Mutations in a minibinder directed at a bacterial thioesterase family protein

A phenylalanine is the only aromatic residue in a largely helical, methionine-rich site on the target, a bacterial thioesterase family protein. A 94-residue minibinder is modelled with its β-sheet across this site. All structures and binding effects described here are predicted by computation, and none is measured experimentally.

Target sequence: MNETEKEALLQMVIEQFIPFNQMLGIRYVPGNPLLVSIENRPELVGNERRKMLHGGVIATLLDVAGGMAILKNFLDTNDVHSRADMAEKMVRVATIDLRVDYLRPGIGERFTAKAEIIRPGKRVTVTRMELHNEEDVLLALGTGTYAV

Starting binder sequence: MSFTFVLENALGDVFILVAGKDKNGNDVVFFFRVSNDSSSSSSSLSFDGHDVDVQVLVKHPSTSDEDLRRLAREAVKVSREAFEEFLEEKKRAQ

Folding the sequences together gives this model.
């Protein structure tokens, strides 16, 4: 796959293929590292009076970033030619553990998560994630452990 | 067309990516969503009685409208065939 095809596939998976991501409005942002983002809206607020993004939405953004970093790495390190290769990989990637450190209130108009693989493995991969708002304020940190 | 990907989600919707190149070698990527629901005739495009939503995910600004239309017609044909093959493979796996 060329880079354009990989990016199109990642965008489709993140934005369209996973109904929960579509329901939340999660968007793919191309780059290295891969980014995912969400626009704030009233339905995502955990406490309306404080206008803070729901802690579960923050955790979801971090988890999506972690899982998609693993998928992108698979696409970058393998020659993927068929639906079967992709489907098998997607079925195998599963969250074992997700730790979130909520550092600052989730205030902002747009939130962006990024992830990097810090421990690759044949069966288990560990990622580190960060969530920032549109002013580049670090709001949360994540550590993910995934079955691969 | 140089690349085709087919995926089914948990709701049973089928997603098809079809990639090709314009006359200048620029990438064009089409996205097809085939709804699991057999919604009759509300869509202008249908594969085996299922509504199909089509989008251009990737296009270079220099890609001509003529090339895009040609590629879109090819993409529809390829996607229909890919969906039919997907259905056949799914039936054999059951």
């Amino acid at each position: 796959m060329n880079e354009t095809e990989k990016e199109a596939l990642l965008q489709m998976v993140i934005e369209q293929f996973i109904p929960f991501n579509q329901m939340l409005g999660i968007r793919y942002v191309p780059g290295n590292p891969l980014l995912v983002s969400i626009e704030n809206r009233p339905e995502l607020v955990g406490n309306e009076r404080r206008k803070m993004l729901h802690g579960g939405v923050i955790a979801t953004l971090l988890d999506v970033a972690g899982g998609m970093a693993i998928l992108k790495n698979f696409l970058d390190t393998n020659d993927v030619h068929s639906r079967a290769d992709m489907a098998e990989k997607m079925v195998r990637v599963a969250t074992i553990d997700l730790r979130v450190d909520y550092l600052r209130p989730g205030i902002g108009e747009r939130f962006t998560a990024k992830a990097e693989i810090i421990r690759p493995g044949k069966r288990v991969t560990v990622t580190r994630m960060e969530l920032h708002n549109e002013e580049d304020v670090l709001l949360a940190l994540g550590t993910g452990t995934y079955a691969v | 067309m140089s690349f085709t990907f087919v995926l089914e989600n948990a709701l049973g919707d089928v997603f098809i990516l079809v990639a090709g190149k314009d006359k200048n070698g620029n990438d064009v990527v089409f996205f097809f969503r085939v709804s699991n629901d057999s919604s009759s005739s509300s869509s202008s495009l249908s594969f085996d009685g299922h509504d199909v939503d089509v989008q251009v995910l990737v296009k270079h600004p220099s890609t001509s409208d003529e090339d895009l239309r040609r590629l879109a017609r090819e993409a529809v044909k390829v996607s229909r065939e890919a969906f039919e093959e997907f259905l056949e493979e799914k039936k054999r796996a059951q």

Each round mutates the working design, the highest-ranking binder so far, and is compared with it.

Round 1. Glutamate goes in place of Arg69, a residue of the binder's helix with no persistent target contact. The ranking is essentially unchanged, and arginine stays. Glu69 also makes no lasting contact, which probably explains why the charge reversal matters little, although binder Leu7 picks up target Ala87.

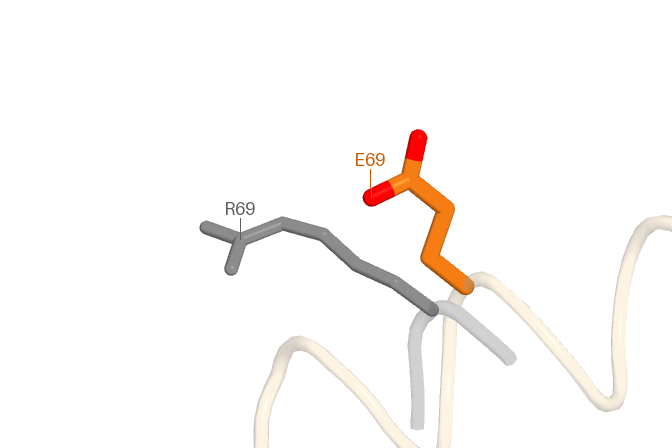
Glutamate in place of Arg69, with the old side chain gray and the new one orange; target residues, blue in close-ups, are too distant to be drawn here. The close-ups each come from a single predicted structure, whose polar contacts are dashed; the text counts only contacts that most of the models share.

Round 2. On binder strand 5, methionine is tried in place of Leu57, which only grazes target Ala8 and Gln11. The variant ranks higher and becomes the working design. Met57 rests against both residues and reaches target Met12, while binder Leu7 trades target Met86 for Ala87. The longer, flexible side chain likely spans a gap to the target helix that leucine leaves open.

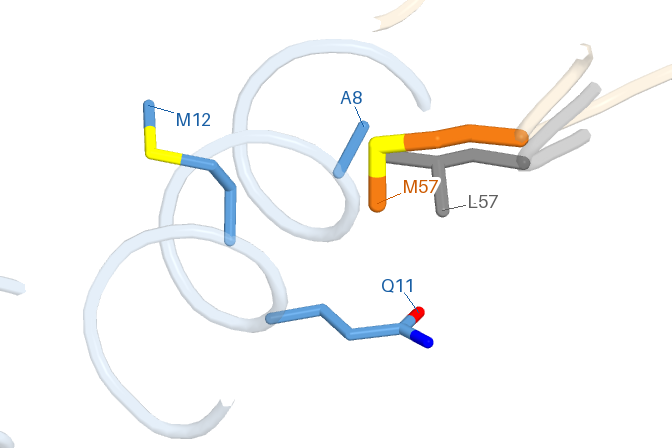
Methionine in place of Leu57, with target Ala8, Gln11 and Met12.

Round 3. Binder strand 1 receives tyrosine in place of Phe5, whose ring lies against target Leu9 and Met86. Predicted binding is much weaker, and the mutation is dropped. Tyr5 keeps those partners and adds target Met1, Val80 and Arg83. The cost of putting a hydroxyl in largely nonpolar surroundings may outweigh the wider contact.

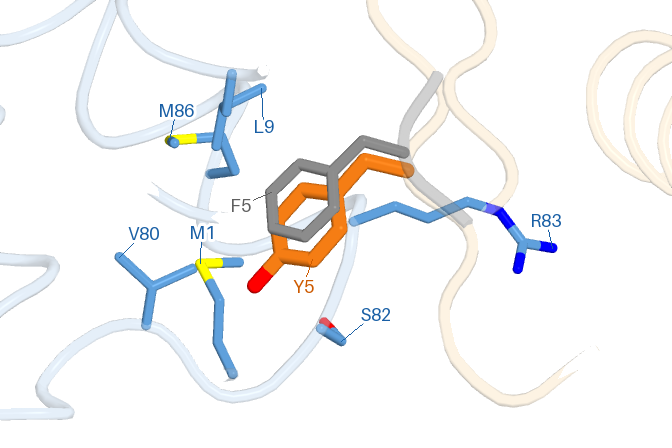
Tyrosine in place of Phe5, with target Met1, Leu9, Val80, Arg83 and Met86.

Round 4. The mutation is leucine in place of Glu85, a binder helix residue that forms a salt bridge with target Arg83 in the working design. It is computed to be highly unfavorable and is not kept. The binder can no longer be placed reliably on the target, so the new contacts are unknown. Loss of the charge pair is a plausible cause.

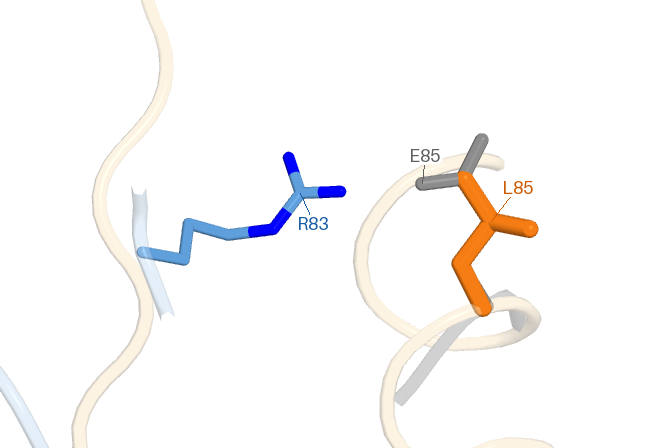
Leucine in place of Glu85, overlaid on the earlier design's pose, with target Arg83.

Round 5. Glycine goes in place of Val29, which contacts target Ala8 from binder strand 3. The variant underperforms in silico by a wide margin, so valine stays. Gly29 has no lasting target contact, and binder Ala19 and Met57 lose target Glu5 and Met12, respectively. Valine probably both covers the small alanine and stiffens the strand, supporting the packing nearby.

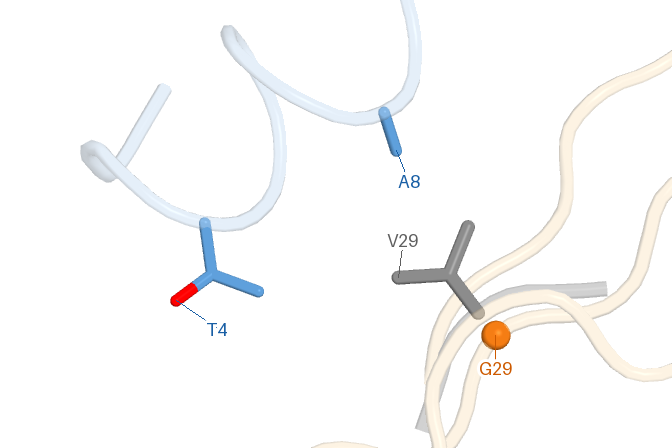
Glycine in place of Val29, with target Thr4 and Ala8.

Round 6. Tryptophan is tried in place of Asn9 on binder strand 1, where asparagine leans on target Phe17 and hydrogen-bonds to its backbone. The variant ranks far lower and is discarded. Trp9 preserves both interactions and touches target Pro19, which binder Leu11 no longer does. The bulky indole may displace the loop carrying Leu11.

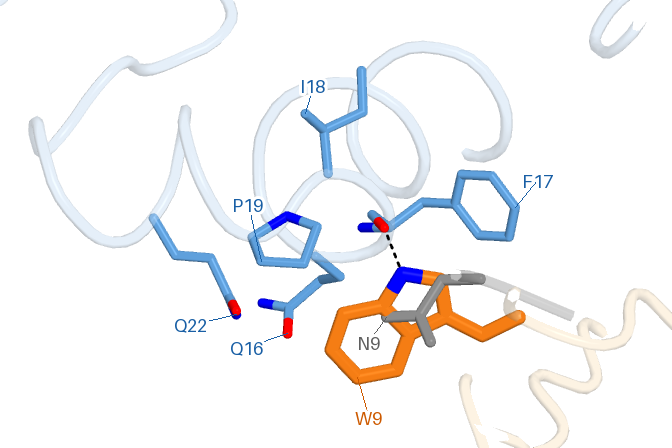
Tryptophan in place of Asn9, with target Gln16, Phe17, Ile18, Pro19 and Gln22.

Round 7. The binder takes histidine in place of Phe5, which contacts target Leu9 and Met86, and isoleucine in place of Glu85, which pairs with target Arg83. The combination is predicted to destabilize the complex greatly, and neither mutation is kept. No reliable bound arrangement emerges. A more polar ring and a missing carboxylate could both contribute, but their effects cannot be separated.

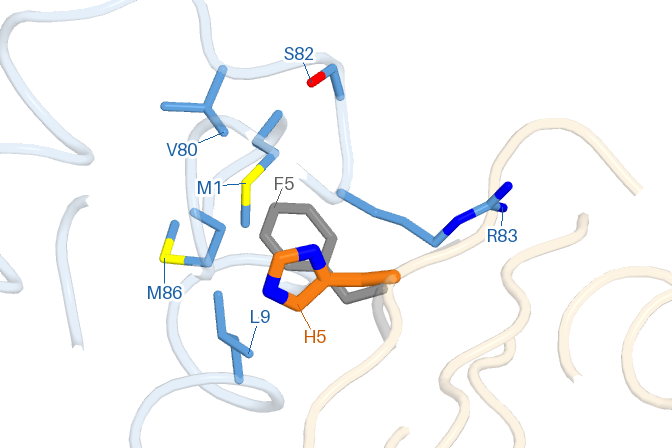
Histidine in place of Phe5, overlaid on the earlier design's pose, with target Met1, Leu9, Val80, Arg83 and Met86.

Round 8. Binder strand 1 receives methionine in place of Phe5, next to target Leu9 and Met86, and tryptophan in place of Val6, next to target Arg83. The pair outperforms the working design in silico, and both are carried forward. Met5 contacts target Arg83 and Met86, Trp6 lies against Arg83, and binder Met57 loses target Met12. An indole suits an arginine neighbor, and methionine may adapt its shape while staying nonpolar, but neither mutation can be credited alone.

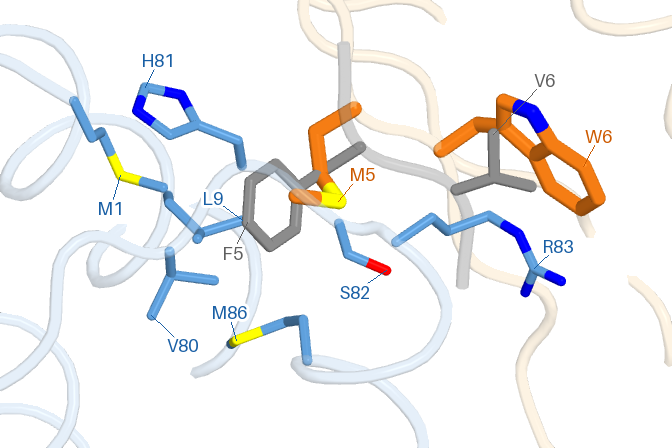
Methionine in place of Phe5 and tryptophan in place of Val6, with target residues including Leu9, Arg83 and Met86.

Round 9. In the binder's helix, arginine goes in place of Glu89, a salt-bridge partner of target Arg83. Predicted binding is far weaker, and glutamate stays. Arg89 merely brushes target Ala84. Contacts shift elsewhere too: among other changes, binder Met5 trades target Arg83 for Leu9, and binder Leu17 loses target Met12. Turning an attraction to Arg83 into a repulsion likely unsettles the interface.

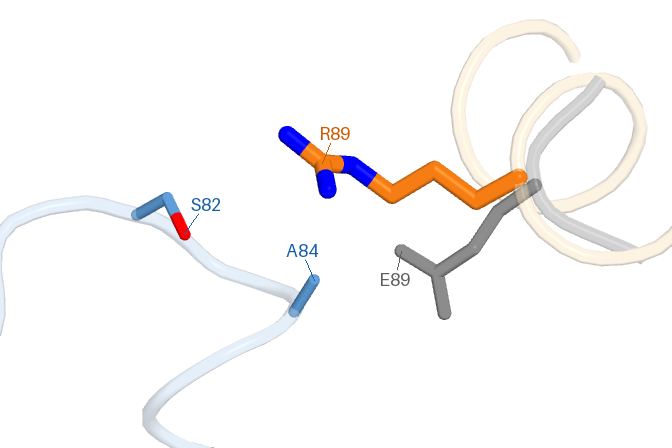
Arginine in place of Glu89, with the earlier binder overlaid on the new pose and target Ser82 and Ala84 drawn.

Round 10. Binder strand 3 receives arginine in place of Phe31, which rests on target Met12 and Gln16. The mutation is predicted to stabilize the complex and joins the working design. Arg31 keeps both contacts and hydrogen-bonds to Gln16. Binder Gln55 also bonds to Gln16, and binder Met57 regains Met12. Arginine seems to suit this mixed surface, offering a hydrocarbon stem to the methionine and a polar tip to the glutamine.

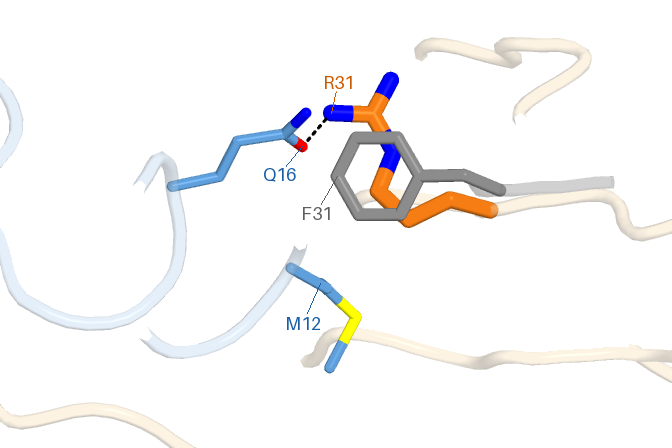
Arginine in place of Phe31, with target Met12 and Gln16.

Round 11. Valine is tried in place of Phe15, which spans target Met12, Gln16 and Phe17 from binder strand 2. The result ranks much lower and is set aside. Val15 retains Met12 and Gln16 but falls short of Phe17. Binder Arg33 replaces Gln55 in bonding to target Gln16, and binder Leu7 gains target Met86. These adjustments apparently cannot make up for the lost aromatic contact.

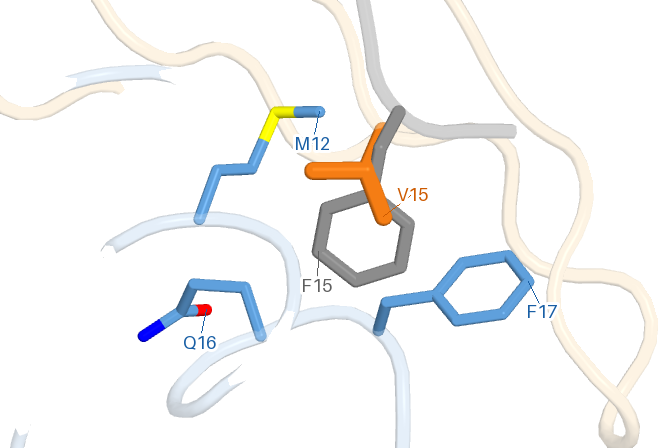
Valine in place of Phe15, with target Met12, Gln16 and Phe17.

Round 12. The mutation is isoleucine in place of Leu7, which meets target Phe17, Ala87 and Met90 from binder strand 1. It is computed to be unfavorable, so leucine remains. Ile7 keeps Phe17 and Ala87 but exchanges Met90 for target Met12, while binder Met5 gains target Leu9. The two side chains are isomers, so shape is the likely cause, with leucine's more distant branch reaching Met90 better.

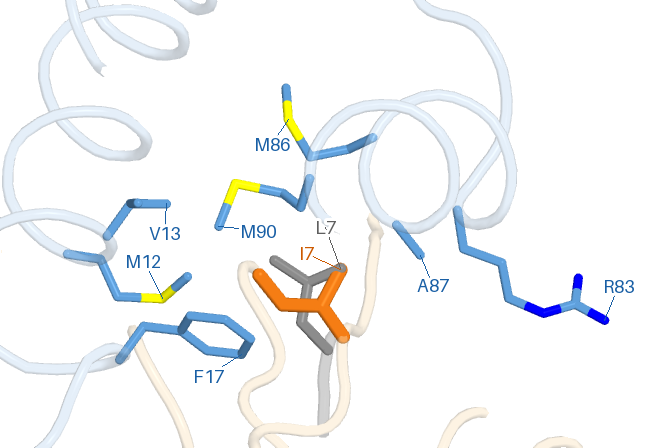
Isoleucine in place of Leu7, with target residues including Met12, Phe17, Ala87 and Met90.

Round 13. Glutamine goes in place of Phe3, which lies against target Met1 and Glu5 near the start of binder strand 1. The variant underperforms in silico and is not adopted. Gln3 loses Met1 and only skims Glu5. A flexible amide probably covers the nonpolar parts of these residues less well than a broad ring.

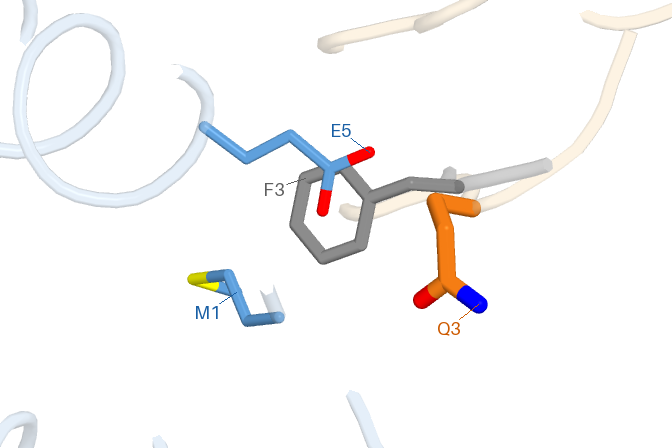
Glutamine in place of Phe3, with target Met1 and Glu5.

Round 14. The binder takes leucine in place of Asn9, which touches target Phe17 and bonds to its backbone. Predicted binding is much weaker, and asparagine is retained. Binder Leu9 still touches Phe17, but the hydrogen bond is gone. Binder Leu11 again loses target Pro19, while binder Met5 gains target Leu9. Since tryptophan keeps the bond and also ranks far lower, asparagine's compact fit may matter along with its polarity.

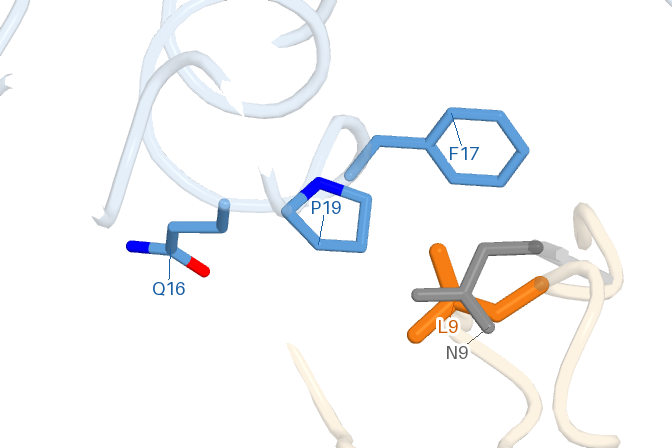
Leucine in place of Asn9, with target Gln16, Phe17 and Pro19.

Round 15. Lysine goes in place of binder Met5, which contacts target Arg83 and Met86, together with isoleucine in place of Val58, which contacts target Thr4 from strand 5. The variant ranks far lower, and both mutations are dropped. Its position on the target is too uncertain to assign contacts. A positive charge beside Arg83 is a plausible liability, but the added bulk at position 58 may also contribute.

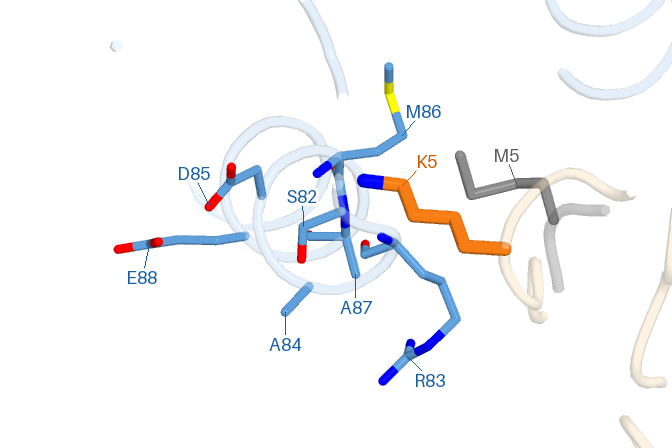
Lysine in place of Met5, overlaid on the earlier design's pose, with target Ser82 through Glu88.

The best design overall is the one reached in round 10, which has a confidently predicted interface and ranks far higher than the start. It carries methionine in place of Phe5, tryptophan in place of Val6, arginine in place of Phe31 and methionine in place of Leu57.

Final binder sequence: MSFTMWLENALGDVFILVAGKDKNGNDVVFRFRVSNDSSSSSSSLSFDGHDVDVQVMVKHPSTSDEDLRRLAREAVKVSREAFEEFLEEKKRAQ

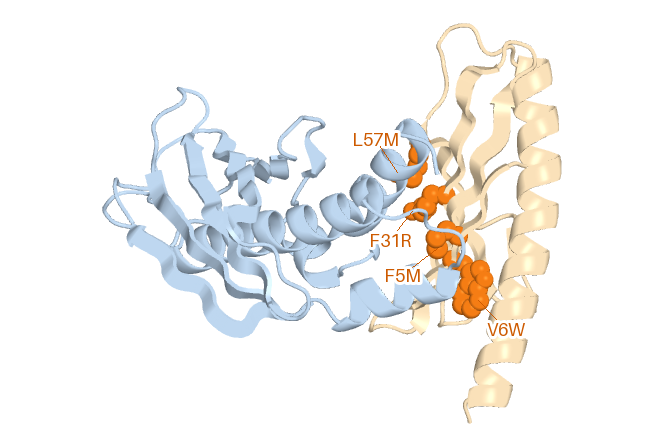
The final complex, with the target pale blue, the binder pale orange and the side chains that differ from the start as orange spheres.

The predictions favor a binder that surrounds target Phe17 with an aromatic ring at position 15, leucine at 7 and a compact hydrogen-bonding side chain at 9. Along the target's N-terminal stretch, they favor phenylalanine at binder position 3, valine at 29, methionine at 57 and a long side chain with a polar tip, such as arginine, at 31. Around target Arg83, they favor glutamates at binder positions 89 and 85, although only Glu89 forms the salt bridge in the final model, along with the pairing of Met5 and Trp6. They argue against shrinking the nonpolar contact residues, putting large hydrophobic groups at position 9, and removing or reversing negative charge near Arg83. Polar groups at position 5 also appear best avoided, though only tyrosine is tested there alone.